The binder covered the exposed strand edges of its target, a SoxZ domain-containing sulphur oxidation protein from Hyphomicrobiales, along with the loop connecting those strands.

Target sequence: MTAALTGRPRLRLPATAQAGEVVEIRTLVDHPMETGLRKGDDGQPVPRDMLARLIVRANGAVVFAAEFRNATSANPYLVFFLTIERTTELAFTWLHEDGRSLTAAACIVVA

Starting minibinder, 65 residues: MMIKVKFPGSTLPAEFEVDENEKDDYVTILIPGSKNLKPIVTKDDGTPIKAERQKDGSLKIFIPQ

Predicted complex (target, then binder):
């Protein structure tokens, strides 16, 4: 039995938009992003625990992705912008280095 | 440290946070709508950061140490 991947996605984006509107999408996931290089309070290395990638799909098409490396801060924070032409179903996938994932979904409705 | 990516004449900027104390020489982002645009990549204070467009359209962004 695989332990559940820890982490909590948080999204900030509008619920509605006008067609042609550029919207800001802020993403943050509560995740420690431990490189394996940091020593804990007991002087021992904290084990490596890293998300590897964020993939964002809009109506099934990739609109943003990032590959994380050791320089990625704890609680990874990324902001990108999209032009919204029609009601858009957004799917966010944070992929862990071990193959597990965290997901989130949102919808931006065009009035 | 905040890294900012802009494409002049475009509405497709991005930004993300890195830990400059880690010894890592790059991160990669993909914004498919930007692949034919020239990026300007900076720290939040405006200091230029080296970036290279990859064959797949992604940007390899080199983290200064």
């Amino acid at each position: 039995m695989t332990a559940a991947l820890t982490g909590r996605p948080r999204l900030r984006l509008p619920a509605t938009a006008q067609a042609g509107e550029v919207v800001e999408i802020r993403t943050l996931v509560d995740h420690p992003m431990e490189t394996g290089l940091r020593k804990g309070d007991d002087g021992q290395p904290v084990p490596r625990d890293m998300l590897a990638r964020l993939i964002v799909r809009a109506n099934g098409a990739v609109v943003f992705a990032a590959e994380f490396r050791n320089a990625t801060s704890a609680n990874p924070y990324l902001v990108f912008f999209l032009t919204i032409e029609r009601t858009t179903e957004l799917a966010f996938t944070w992929l862990h280095e071990d193959g597990r994932s965290l997901t989130a979904a949102a919808c931006i409705v065009v009035a | 440290m905040m890294i900012k990516v802009k494409f002049p004449g475009s509405t497709l900027p991005a930004e993300f946070e890195v830990d400059e104390n880690e010894k890592d020489d790059y991160v990669t982002i993909l914004i498919p709508g930007s692949k034919n645009l020239k990026p300007i990549v900076t720290k939040d204070d405006g200091t230029p950061i080296k970036a290279e467009r990859q064959k797949d359209g992604s940007l390899k962004i080199f983290i200064p140490q």

At the start, the binder's second strand ran along target residues Tyr77 to Phe81, its third strand paired with target Ala65 and Glu67, and the stretch between them met the target loop from Arg69 to Ser73. All structures and effects on binding were computed predictions, not measurements.

## Design 1: P13Q

After P13Q, the binder was predicted to hold the target far more tightly than the starting design did. Pro13, in the binder's second strand, had rested against target Phe81. Gln13 kept that contact and added a backbone hydrogen bond to the same residue. Proline lacks an amide hydrogen, so replacing it probably let the strand pairing extend. This became the working design.

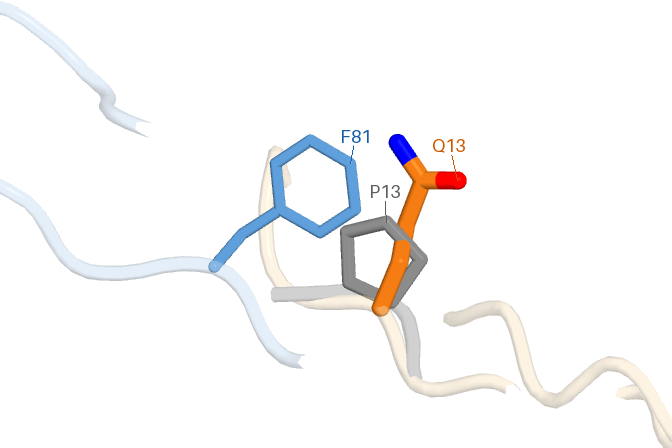
P13Q beside target Phe81, with the old side chain in gray, the new one in orange and the target in blue. Throughout, dashed lines are the polar contacts of just the one model drawn; the text goes by what most predictions agree on, which may be fewer bonds.

## Design 2: T28I

The computed verdict on T28I was essentially unchanged binding. In the binder's third strand, threonine and isoleucine both lay against target Glu67 and paired with its backbone, suggesting that the hydroxyl was dispensable. The working design kept Thr28.

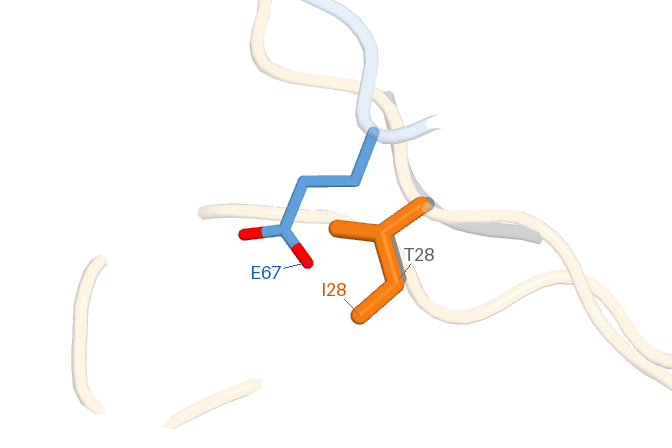
T28I beside target Glu67.

## Design 3: T28H

The T28H mutation seemed to hurt predicted binding. His28 retained the backbone bond and packing with target Glu67, so the contacts did not explain the decline. Histidine may suit this strand less well than the beta-branched threonine and isoleucine. It was dropped.

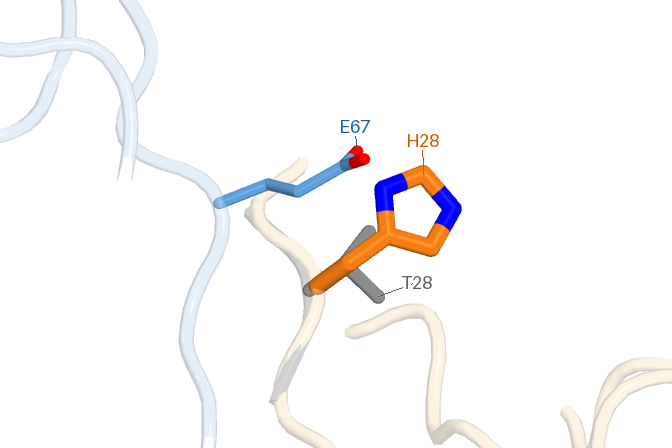
T28H beside target Glu67.

## Design 4: F16Q and T28I

For the variant with F16Q and T28I, modelled affinity improved. Gln16, in the binder's second strand, leaned on target Leu78 as phenylalanine had, and Ile28 preserved the contacts with target Glu67. Binder Glu15 and Glu17 gained packing against target Val79 and Tyr77, respectively. Since T28I alone had been neutral, F16Q or the combination may have seated the second strand better. Both mutations entered the working design.

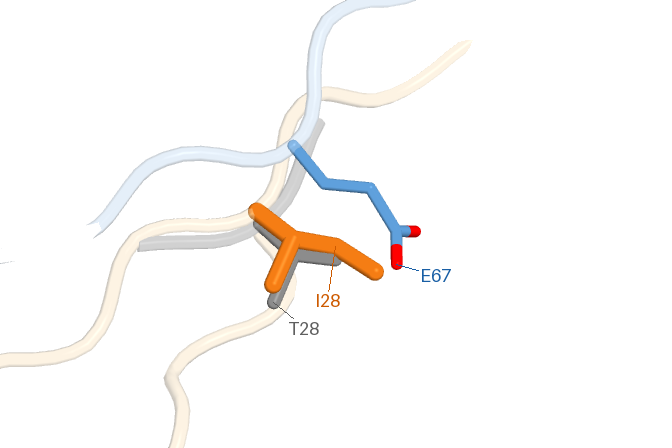
T28I, one of the paired mutations, beside target Glu67.

## Design 5: D25Q and I31V

The mutant carrying D25Q and I31V was classed as strongly reducing predicted affinity. Asp25, in a binder loop, had formed a salt bridge with target Arg69 and a hydrogen bond to the backbone of target Ala71. Neutral Gln25 only grazed that region. Val31 still touched target Phe64, but binder Ile29 no longer did. Losing the aspartate's bonds was a plausible cause, though the mutations were not separated. Neither was kept.

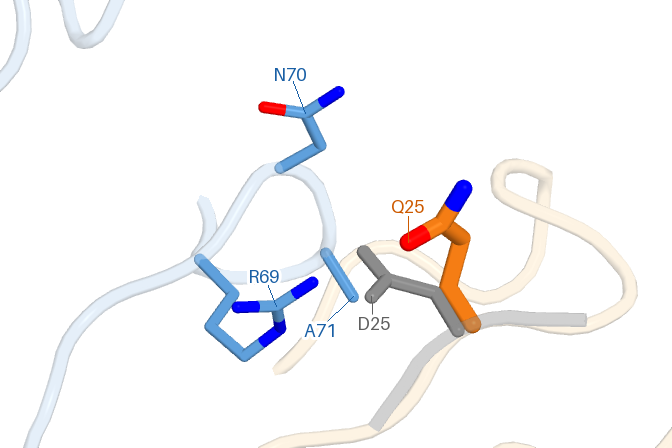
D25Q with target Arg69, Asn70 and Ala71.

## Design 6: D19W

After D19W, the binder was expected to grip more loosely than the working design. At this loop position, tryptophan kept the backbone bond to target Ala71 and spread onto target Ser73 and Ala74. However, the backbone hydrogen bonds from binder positions 18 and 19 to Ser73 disappeared, while binder Glu17 gained one. The bulky ring may have rearranged a well-fitted turn. Asp19 stayed.

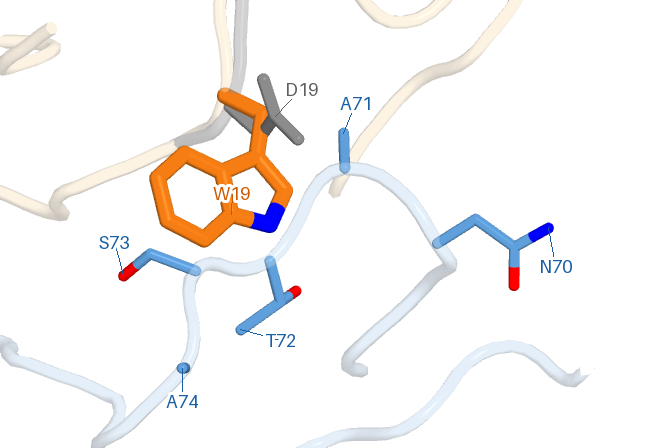
D19W with target Asn70 through Ala74.

## Design 7: D25K

The verdict on D25K was greatly reduced binding in the prediction. Lys25 found no stable contact, giving up the aspartate's bonds to target Arg69 and Ala71, and binder Ile63 also left Ala71. A positive side chain was probably unwelcome beside the arginine. Binder Asp24 picked up a salt bridge to Arg69, which evidently did not compensate. The mutation was discarded.

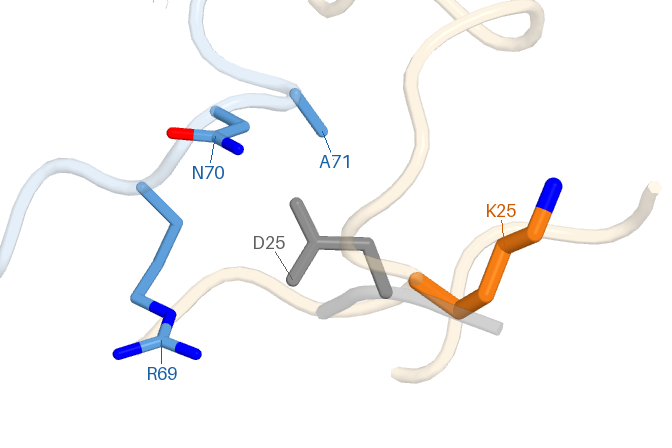
D25K with target Arg69, Asn70 and Ala71.

## Design 8: V18F and L30R

Together, V18F and L30R seemed to hurt modelled binding badly. Phe18, in the binder's second strand, kept its backbone bond to target Ser73 and added contact with target Ala71. Arg30, in the third strand, still paired with target Ala65 but no longer packed against it. Binder Glu17 and Ile29 also lost their packing against target Tyr77 and Phe64. Both strands thus appeared disturbed, and either mutation could have been responsible. Both were dropped.

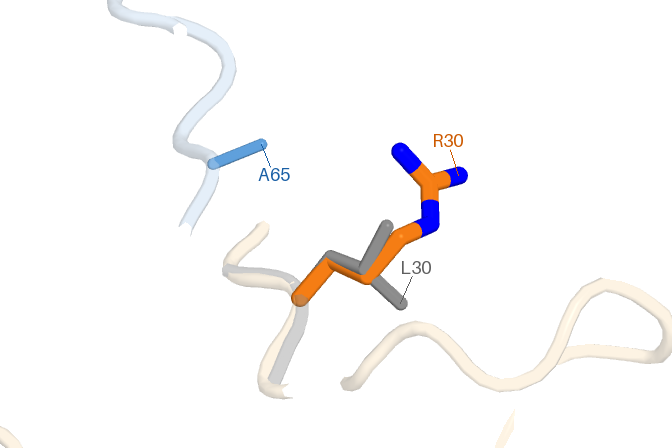
L30R beside target Ala65.

## Design 9: L30F

For the L30F variant, predicted affinity held about steady. Phe30 preserved the backbone bond and packing with target Ala65 and also reached target Val62. The site apparently accepted a larger hydrophobic group without rewarding it. The working design kept Leu30.

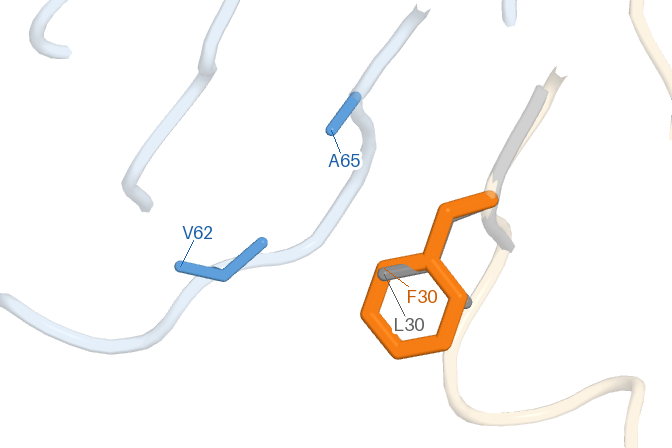
L30F with target Val62 and Ala65.

## Design 10: T11I

The prediction classed T11I as affinity-reducing. Both residues at this binder loop position touched target Val22, leaving the decline unexplained by the contacts. A small side chain with a hydroxyl may simply have fitted better, and Thr11 was retained.

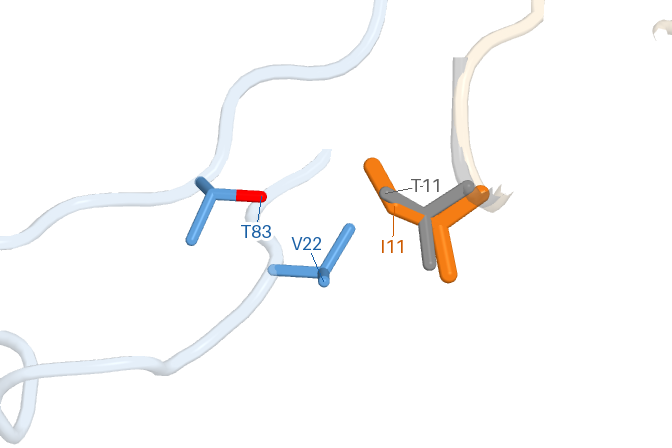
T11I with target Val22 and Thr83.

## Design 11: V18R

After V18R, the binder was predicted to hold on far more loosely than the working design. Binder Val18 had made a backbone hydrogen bond to target Ser73. The mutant could not be placed reliably, so its contacts were unknown. A long, charged side chain might have disrupted the end of the second strand. Val18 stayed.

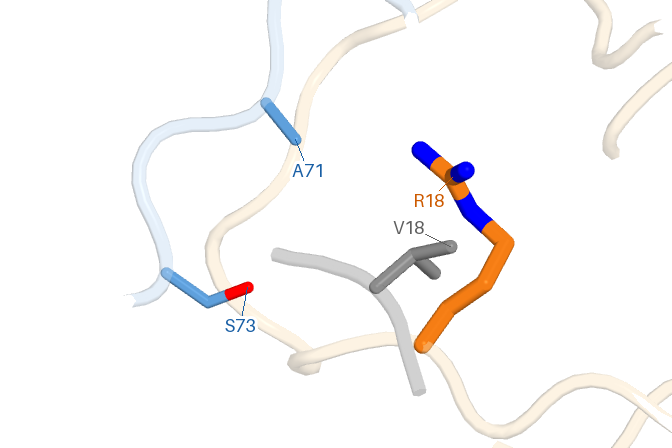
V18R with target Ala71 and Ser73.

## Design 12: Q13I and I28K

The computed verdict on Q13I with I28K was sharply reduced binding. Ile13 kept the contacts with target Phe81, and Lys28 added a salt bridge to its existing contacts with target Glu67, but binder Glu15 stopped packing against target Val79. These modest shifts did not account for so large a drop or single out either mutation. Despite the new charge pair, neither was carried forward.

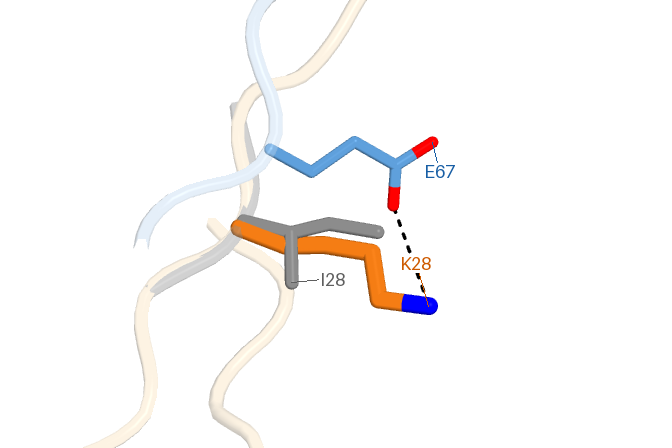
I28K beside target Glu67.

## Design 13: I29F and L30F

Combining I29F and L30F seemed to weaken predicted binding. The adjacent third-strand rings reached target Ala66 and Val62, and other contacts appeared, including a hydrogen bond from binder Gln16 to target Thr72. Meanwhile, binder Tyr26 lost its backbone bond to target Arg69, and binder Pro32 left Val62. As L30F alone had been neutral, Phe29 or the pair of rings probably crowded the strand. The working design was unchanged.

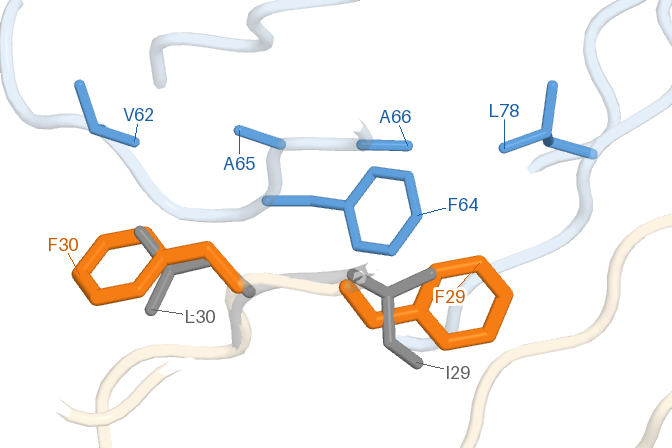
I29F and L30F with target Val62, Phe64, Ala65, Ala66 and Leu78.

## Design 14: Y26T and I28L

For the variant with Y26T and I28L, computed affinity declined steeply. Tyr26, opening the binder's third strand, had lain against target Arg69. Thr26 still hydrogen-bonded to the arginine but lost the packing and backbone bond, and binder Asp25 lost its salt bridge. Leu28 kept the contacts with target Glu67. This pointed toward position 26 without excluding a cost from leucine. Neither mutation was kept.

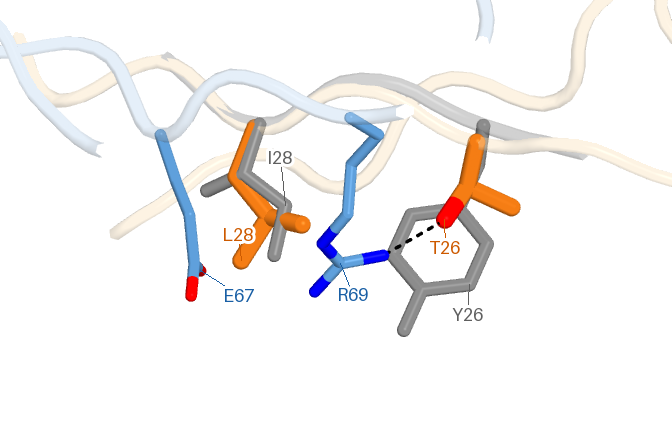
Y26T and I28L with target Glu67 and Arg69.

## Design 15: T11N and Q16V

The mutant with T11N and Q16V was classed as lowering expected affinity. Asn11 in the binder loop still met target Val22, and Val16 in the second strand still met target Leu78. The contacts offered no explanation and no way to apportion the loss. Both mutations were set aside.

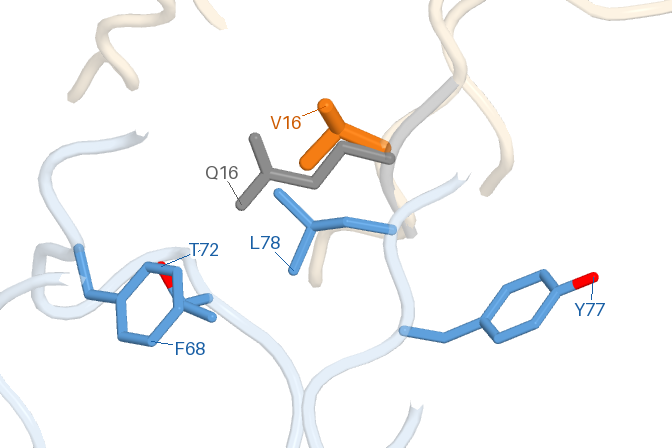
Q16V with target Phe68, Thr72, Tyr77 and Leu78.

## Design 16: Y26Q

After Y26Q, the modelled hold on the target was looser than the working design's. Gln26 scarcely reached target Arg69, and binder Asp25 again lost its salt bridge. With threonine and glutamine both accompanied by that loss, the tyrosine ring seemed likely to position the arginine for the aspartate. Tyr26 remained.

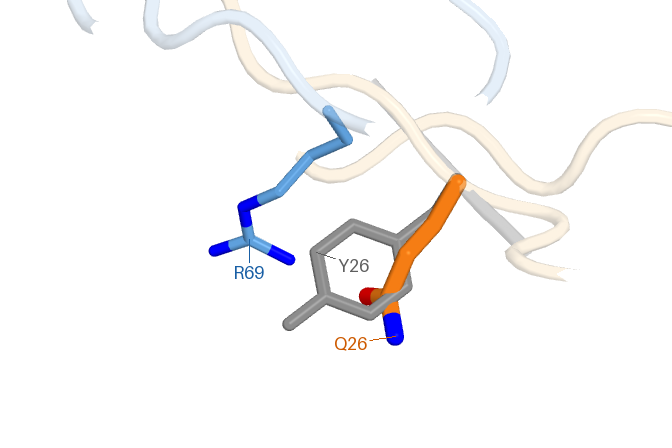
Y26Q beside target Arg69.

## Design 17: E22M

The predicted verdict on E22M was improved binding. Met22, in the binder loop, lay against target Asn70 and Ala71 just as glutamate had, so the contacts did not reveal why. An uncharged, flexible side chain may have been easier to bury there, particularly in an already acidic loop. The mutation joined the working design.

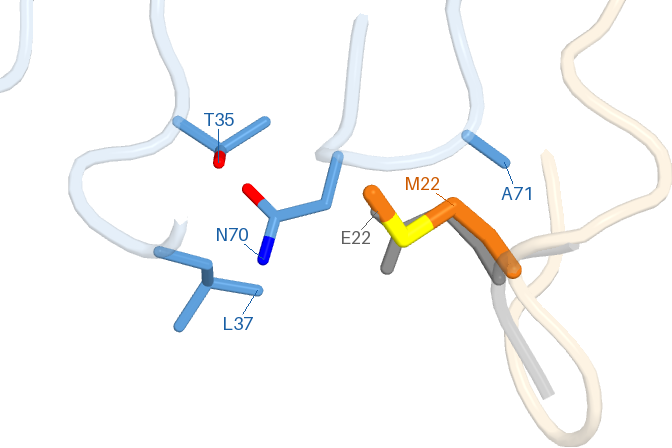
E22M with target Thr35, Leu37, Asn70 and Ala71.

## The final design

The best design carried P13Q, F16Q, E22M and T28I. It was predicted to bind far better than the start, with a confidently modelled interface.

Final sequence: MMIKVKFPGSTLQAEQEVDENMKDDYVIILIPGSKNLKPIVTKDDGTPIKAERQKDGSLKIFIPQ

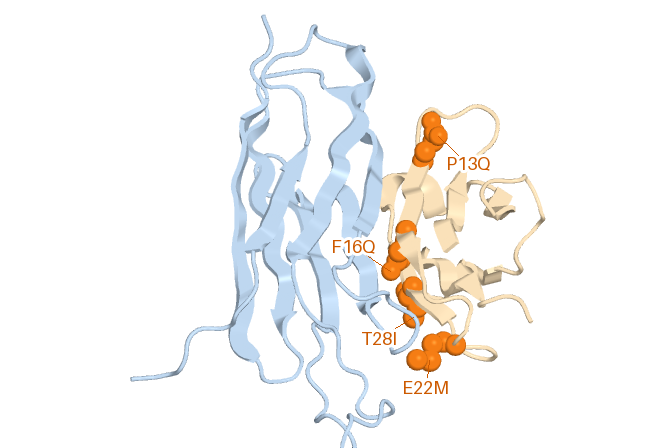
The final complex, with the target in pale blue, the binder in pale orange and the side chains changed from the start as orange spheres.

## What this target wants

The predictions favored backbone pairing along both target edges: binder positions 13, 15 and 17 with target Phe81, Val79 and Tyr77, and binder positions 28 and 30 with target Glu67 and Ala65. Glutamine served at 13, where it supplied the amide hydrogen that proline lacked, and at 16 alongside Ile28. Position 28 accepted threonine or isoleucine, and position 30 leucine or phenylalanine, while binder Ile29 and Ile31 covered target Phe64.

Around the target loop, the predictions favored aspartate at binder position 25 and tyrosine at 26 to engage target Arg69, methionine over glutamate at 22, and compact Val18 and Asp19 near target Ser73. Threonine was preferred at binder position 11, where it hydrogen-bonded to target Thr83 in the final model.

The changes to avoid in the binder were a positive charge at 18 or 25, loss of the ring at 26, histidine at 28, and added bulk at 19 and probably 29. Extra contacts, even a salt bridge, did not by themselves improve predicted binding.